The target is a MarR family DNA-binding transcriptional regulator from Burkholderiales.

Target sequence: MTVTSPRKSITSVDSSALETLVGYNARRASLVITEVFVERMVVHDLRMVEFSILSLVGHNPGITSRQLSSALSILPPNLVSLVNGIDKRGLIERQPHPVDGRAVGLHLTSAGETLLAEAEHTAAQLEIESTASLSAAERKTLIRLLQKIYRA

Starting minibinder: GENDTPEQKEEKKERLKKIAKIAFNMDLKNLRDLAKTAGPKEKKFIKLKIKLTKQLMKEVKNAKNQDQVREILVPFQTGDYAKPYEKPFEKQ

Predicted structure:
């Protein structure tokens, strides 16, 4: 009569097969990069999505909520909530679109411009930190290769 | 990293939980402030986001390792945690 061990489990997990997959590795890398982003951006009270909205508004003065929705793949009411939250913080303002007076465009306020400049400086620093194990050449190559995948 | 001692892994997990708690509490404050002036339909979605953020906070509290905290933080950072609920409000 044999007695099985009630608590037998494996001592380590071999994930090497998964590690051959680009998607698996990209997802694992994004977890690390996102952690650094959270850590560095909490001083600005900005999530990735809010930083993205500010950046798009700052670099595309007059952008509409519909254009933001398309660029970020975020639908109302979530986009409305995000934009209204940024507006309540005094970072953006609405103005009639300069080409189409019937459309409302988004612009950064002076406070929004200041915060975006600070956040872009932070983003540049954390980009290097979160990929510190890569050379500058490797980082540039990685960005190019990732873009090839999602722009195809 | 993968060469971390058990003590280093525990320290990194707890540090990330602290950062996450700060980020969630800041979002809750901003959402509660926004809700005060929102119209009825917008307020309903904001209250949903508050509920979802509280659920993420509970998940972070119970997370057993750094990777589990990271997995919770990604959809919070992108806003994707709320994506499943966008369609019921889309006609607004």
């Amino acid at each position: 009569m044999t007695v099985t061990s009630p608590r037998k489990s494996i001592t380590s997990v071999d994930s090497s097969a998964l590690e051959t997959l680009v998607g698996y590795n990209a997802r694992r890398a994004s977890l690390v990069i996102t952690e650094v982003f959270v850590e560095r951006m909490v001083v600005h009270d900005l999530r990735m999505v809010e930083f993205s909205i500010l950046s798009l508004v700052g670099h595309n003065p007059g952008i509409t909520s519909r254009q933001l929705s398309s660029a970020l793949s975020i639908l109302p009411p979530n986009l409305v909530s995000l934009v209204n939250g940024i507006d309540k913080r005094g970072l953006i303002e609405r103005q009639p679109h300069p080409v189409d007076g019937r459309a409302v465009g988004l612009h950064l306020t002076s406070a929004g411009e200041t915060l975006l400049a600070e956040a872009e400086h932070t983003a540049a620093q954390l980009e290097i930190e979160s990929t510190a194990s890569l050379s500058a050449a490797e980082r540039k190559t990685l960005i190019r290769l990732l873009q090839k995948i999602y722009r195809a | 990293g993968e060469n971390d001692t058990p003590e280093q892994k525990e320290e990194k997990k707890e540090r990330l939980k602290k950062i996450a708690k700060i980020a969630f509490n800041m979002d809750l404050k901003n959402l509660r402030d926004l809700a005060k002036t929102a119209g009825p339909k917008e307020k309903k979605f904001i209250k949903l986001k508050i509920k979802l953020t509280k659920q993420l906070m509970k998940e972070v509290k119970n997370a057993k390792n750094q990777d589990q905290v990271r997995e919770i933080l990604v959809p919070f950072q992108t806003g994707d945690y709320a994506k499943p609920y966008e369609k019921p409000f889309e006609k607004q």

All structures and binding effects here come from computation, not measurement.

Putting threonine in place of the binder's Leu34, tyrosine in place of Glu71 and phenylalanine in place of Glu86 likely disfavors complex formation strongly. No reliable pose emerges to explain why. Originally, Glu71 forms a salt bridge with the target's Arg27, and Glu86 hydrogen-bonds to its Asn78 and Leu75 backbone, so losing these carboxylates may be costly.

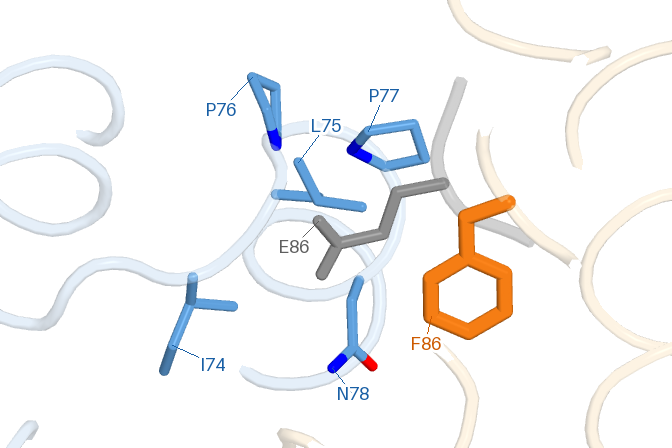
Phenylalanine in place of Glu86 near target Leu75 and Asn78, with the old side chain gray, the new one orange and the target blue. Throughout, dashed lines are the polar contacts of just the one model drawn; the text follows the consensus of the predictions, so the two can differ.

I'd call histidine in place of Asp33, glutamine in place of Glu42 and arginine in place of Lys49 a heavy loser for predicted binding. His33 meets the target's Lys88, and Gln42 keeps the hydrogen bond to its Asn84. Arg49, however, drops lysine's bonds to target Asn78 and Ser81 while staying near the like-charged Arg47, a plausible penalty.

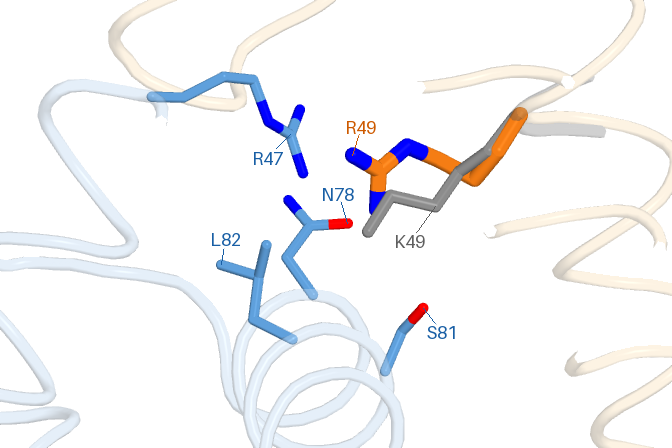
Arginine in place of Lys49, beside target Arg47, Asn78 and Ser81.

Introduce aspartate in place of Glu71, glutamine in place of Tyr81 and aspartate in place of Phe89, and you get a steep decline in predicted binding. The pose is too uncertain to read. Aspartate may be too short to reach the target's Arg27, and it is a poor substitute for Phe89's ring against target Pro77.

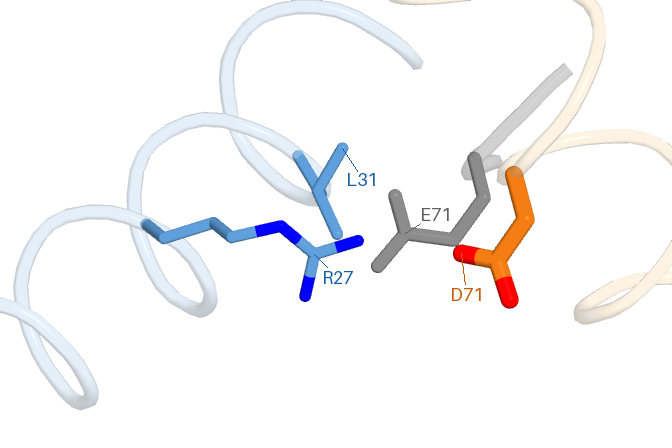
Aspartate in place of Glu71, near target Arg27 and Leu31.

Assuming the binder acquires leucine in place of Arg70 and tryptophan in place of Phe76, both in helix 3, the complex should be more stable. Leu70 gives up a salt bridge with the target's Glu35 but nestles against its Leu31, Thr34 and Glu35, suggesting that this patch suits a nonpolar side chain. Trp76 keeps phenylalanine's contacts with target Arg47. This design becomes the current lead.

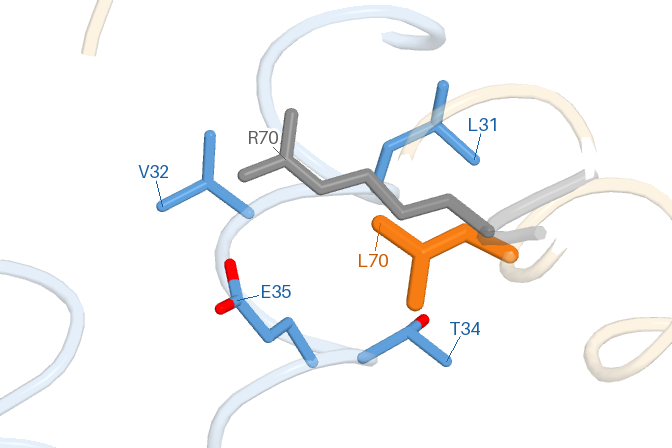
Leucine in place of Arg70, against target Leu31, Thr34 and Glu35.

Versus the current lead, a design with alanine in place of Glu11 and Glu90 and glutamate in place of Asp27 and Lys47 is probably the weaker binder. Binder positions 11 and 47 make no lasting contact, Glu27 behaves like aspartate, and Ala90 still touches the target's Pro77. The cost may be indirect, since hydrogen bonds to target Asp45 and Arg47 disappear elsewhere.

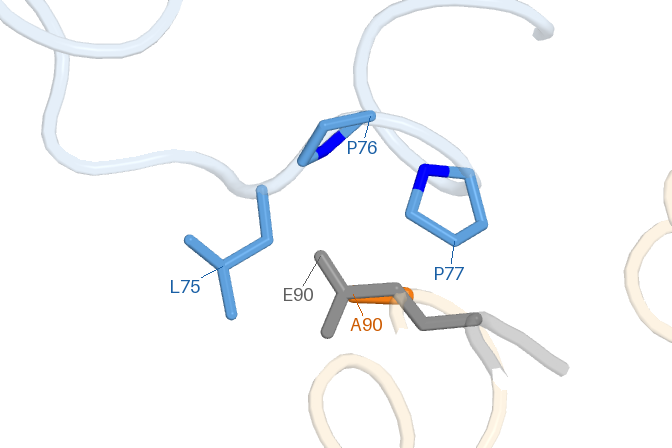
Alanine in place of Glu90, near target Leu75, Pro76 and Pro77.

Adding glutamine in place of Met26, arginine in place of Lys29 and lysine in place of Gln66 likely favors complex formation. Gln26 offers a hydrogen bond to the target's Val42 backbone that methionine cannot. Lys66 upgrades a hydrogen bond with target Glu35 to a salt bridge, perhaps taking over Arg70's old job. Arg29 makes no stable contact. All three carry forward in the new lead.

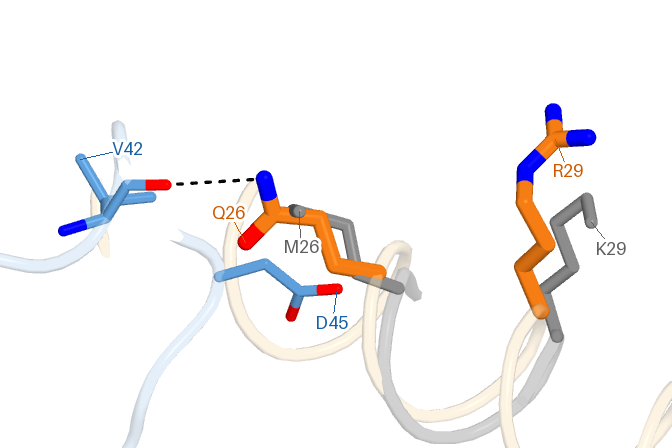
Glutamine in place of Met26 and arginine in place of Lys29, with target Val42 and Asp45.

I'd call arginine in place of Gln26 and Leu70, with glutamine in place of Lys66 and phenylalanine in place of Trp76, a big loser for modelled binding. The arginines pair with the target's Asp45 and Glu35, but Lys66's salt bridge goes, as do the contacts with target Val42 and Leu70's contact with target Thr34. The new charge pairs apparently cannot repay those losses.

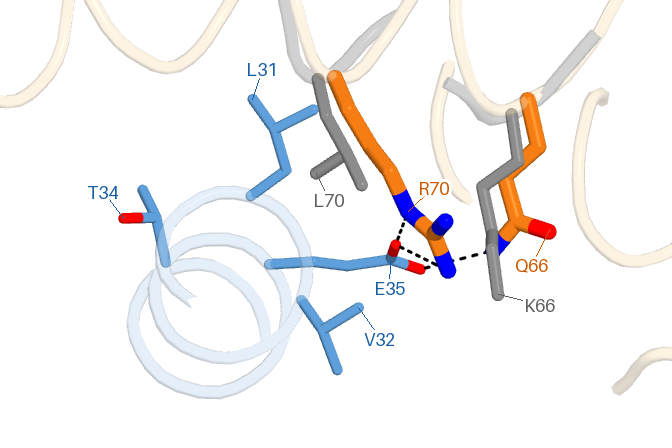
Arginine in place of Leu70 and glutamine in place of Lys66, near target Leu31, Thr34 and Glu35.

Introduce asparagine in place of Ile19 and valine in place of Leu70, and predicted binding declines. Val70 keeps leucine's neighbors. In helix 1, though, Ile19 lies across the target's Val38, Glu39 and Val42, whereas Asn19 reaches only Val42. A polar amide is probably a poor match for those valines.

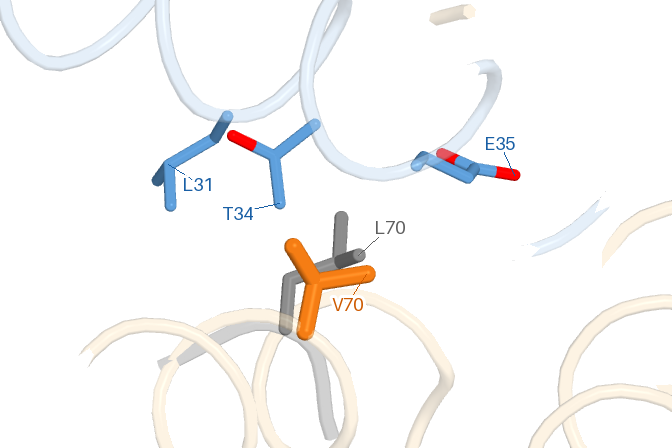
Valine in place of Leu70, beside target Leu31, Thr34 and Glu35.

Assuming the binder acquires asparagine in place of Asp27, histidine in place of Asn30, aspartate in place of Gly79 and alanine in place of Glu90, the complex is expected to be more stable. In the loop after helix 3, Gly79 offers only a backbone hydrogen bond to the target's Asn78. Asp79 also bonds to Asn78, while pairing with target Arg47 and touching Val49 and Leu82.

Asn27 surrenders its own salt bridge to that arginine but removes a negative charge near target Glu50. His30 adds packing to the hydrogen bond with target Asp45, and Ala90 meets target Pro77. The credit can't be divided, and all four enter the current lead.

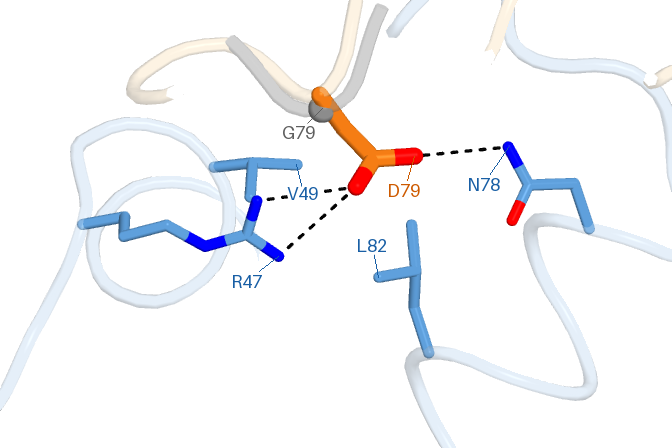
Aspartate in place of Gly79, among target Arg47, Val49, Asn78 and Leu82.

Versus the current lead, the design with arginine in place of Lys66 and Leu70 and glycine in place of Asp79 is probably a far weaker binder. Both arginines pair with the target's Glu35, yet glycine abandons the salt bridge to its Arg47 and the packing on Val49 and Leu82. More positive charge around Glu35 seems not to compensate.

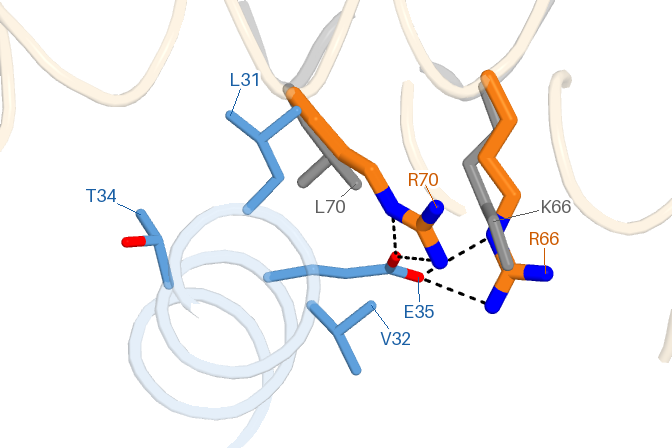
Arginine in place of both Leu70 and Lys66, near target Leu31 and Glu35.

Using isoleucine in place of Leu34, alanine in place of Leu70 and Glu71, and aspartate in place of Glu86 likely disfavors complex formation. Each sheds contacts. Ile34 loses the target's Asn84, Ala70 its Glu35 and Ala71 the bridge to its Arg27. Asp86 keeps glutamate's charge but no lasting contact, suggesting that reach matters there.

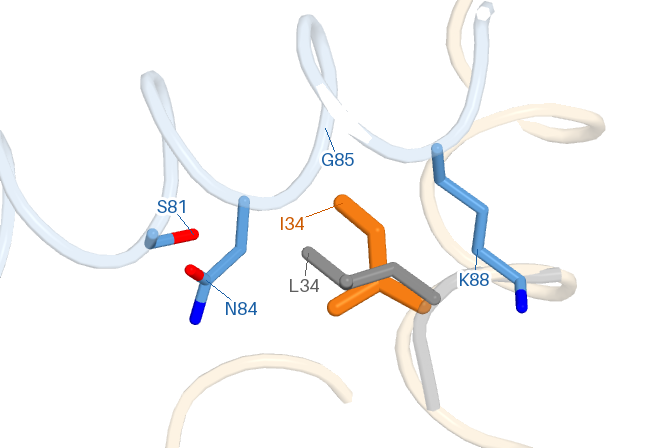
Isoleucine in place of Leu34, near target Asn84 and Gly85.

I'd call glutamine in place of Glu2, asparagine in place of Lys83 and leucine in place of Ala90 a loser for predicted binding. Position 2 hardly meets the target either way. In helix 4, the shorter Asn83 loses lysine's hydrogen bond to the target's Ser73 backbone, and Leu90 fails to keep alanine's contact with its Pro77. Either loss could contribute.

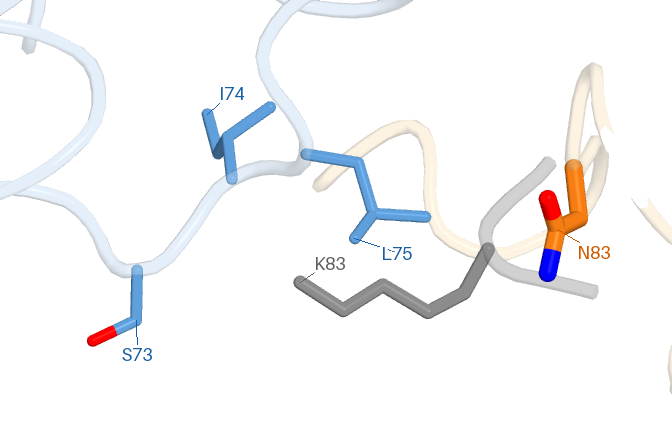
Asparagine in place of Lys83, near target Ser73, Ile74 and Leu75.

Introduce leucine in place of Phe45 and tyrosine in place of Gln77, and you get a sharp drop in modelled binding. Phe45 in helix 2 rests on the target's Asn78, which leucine only grazes. Tyr77 finds new contacts with target Thr34 and Leu46 but loses Phe37 and the backbone pairing with Val49, so its ring may shift the fit.

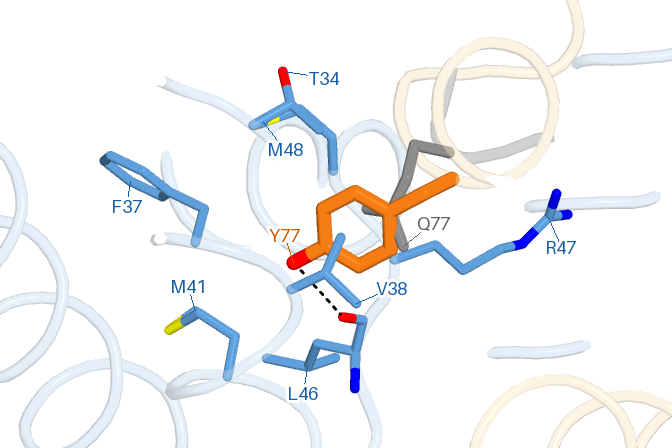
Tyrosine in place of Gln77, among target Thr34, Phe37, Val38, Leu46, Arg47 and Met48.

Assuming the binder acquires threonine in place of Ile22 and leucine in place of Gln77, the complex should be about as stable as before. Thr22 still touches the target's Val42. Leu77 loses contact with target Phe37 and glutamine's side-chain hydrogen bond, yet preserves the backbone pairing with target Met48 and Val49, which may matter more. The current lead stays.

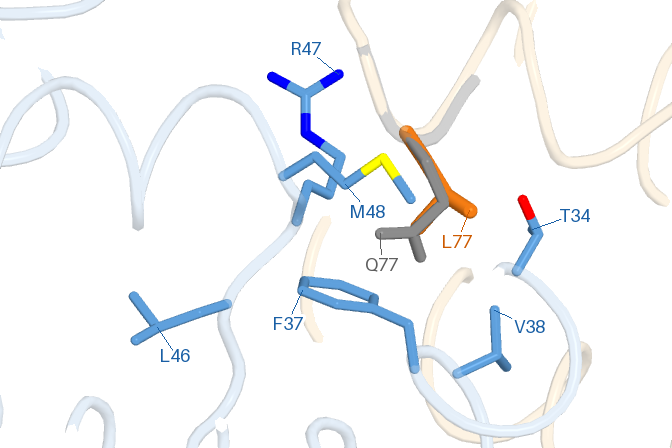
Leucine in place of Gln77, beside target Val38, Arg47 and Met48.

Versus the current lead, a design with alanine in place of Arg15, glutamate in place of Asn27, histidine in place of Glu42 and tryptophan in place of Glu71 is probably much the weaker binder. Salt bridges to the target's Glu39 and Arg27 vanish, along with Glu42's hydrogen bonds to its Ser81 and Asn84. Glu27 does pair with target Arg47, but sits near the like-charged Glu50.

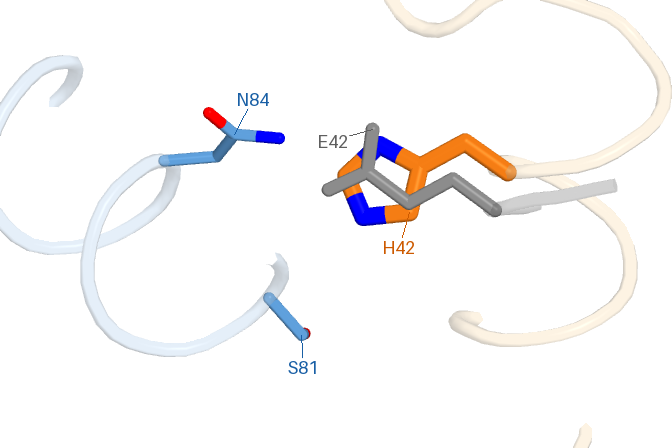
Histidine in place of Glu42, near target Ser81 and Asn84.

Putting aspartate in place of Asn27, valine in place of Ile46, phenylalanine in place of Trp76 and glycine in place of Asp79 likely disfavors complex formation. Contacts at 46 and 76 hardly change. The salt bridge to the target's Arg47 moves back to position 27, near target Glu50, and Asp79's packing is lost. Position 79 looks the better home for that acid.

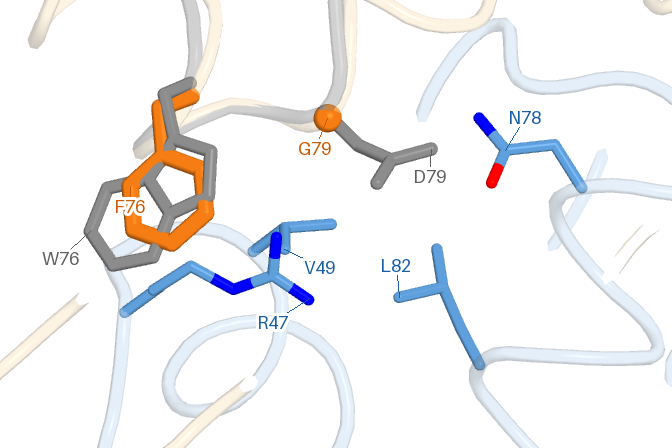
Glycine in place of Asp79 and phenylalanine in place of Trp76, near target Arg47, Val49, Asn78 and Leu82.

I'd call lysine in place of His30, glutamate in place of Trp76 and glutamine in place of Tyr81 a major loser for predicted binding. With no trustworthy pose, the cause is uncertain. Lys30 could be repelled by the target's Arg89, and the other substitutions strip aromatic rings from beside its Arg47.

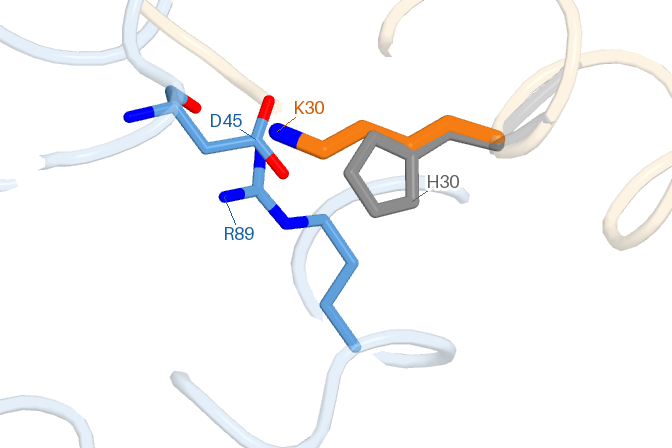
Lysine in place of His30, laid onto the current lead's pose near target Asp45 and Arg89.

Introduce phenylalanine in place of His30 and leucine in place of Glu86, and expected binding falls steeply. Phe30 still touches the target's Arg89, and Leu86 its Leu75 and Asn78. But the hydrogen bonds to target Asp45, Asn78 and the Leu75 backbone are gone, suggesting that nonpolar contact is not enough at one or both sites.

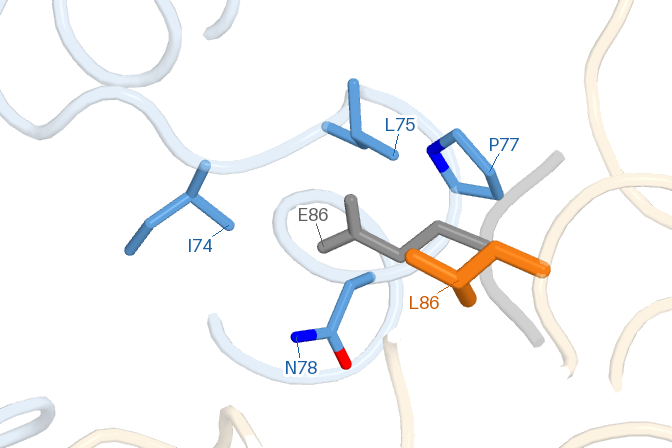
Leucine in place of Glu86, near target Ile74, Leu75 and Asn78.

The best design overall is the current lead, which adds Gln26, Asn27, Arg29, His30, Lys66, Leu70, Trp76, Asp79 and Ala90 to the starting binder. It is predicted to bind far better than the start, with a confidently modelled interface.

Final minibinder: GENDTPEQKEEKKERLKKIAKIAFNQNLRHLRDLAKTAGPKEKKFIKLKIKLTKQLMKEVKNAKNKDQVLEILVPWQTDDYAKPYEKPFAKQ

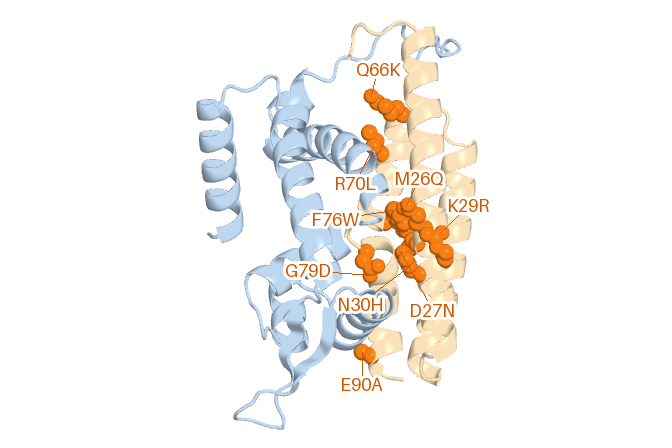
The whole final complex, with the target pale blue, the binder pale orange and side chains that differ from the start as orange spheres.

What does this target want? Because substitutions always come in groups, each preference is an inference. Along the target helix from Leu31 to Val42, the predictions favor nonpolar binder residues, notably Ile19 and Leu70, with Arg15, Lys66 and Glu71 pairing with target Glu39, Glu35 and Arg27. In the middle, they favor glutamine or leucine at binder position 77, its backbone paired with target Met48 and Val49, and aromatic Trp76 and acidic Asp79 at target Arg47.

Elsewhere they favor hydrogen-bonding side chains: Gln26 and His30 by the target's Val42 and Asp45, Glu42 and Lys49 by its Ser81 and Asn78, and the long Lys83 and Glu86 reaching its Ser73 and Leu75 backbone. Binder Leu34, Phe45, Phe89 and Ala90 supply the surrounding packing. The predictions lean against arginine at binder position 70, an acid at 27 near target Glu50, and shortening or removing the carboxylates at 71, 79 and 86.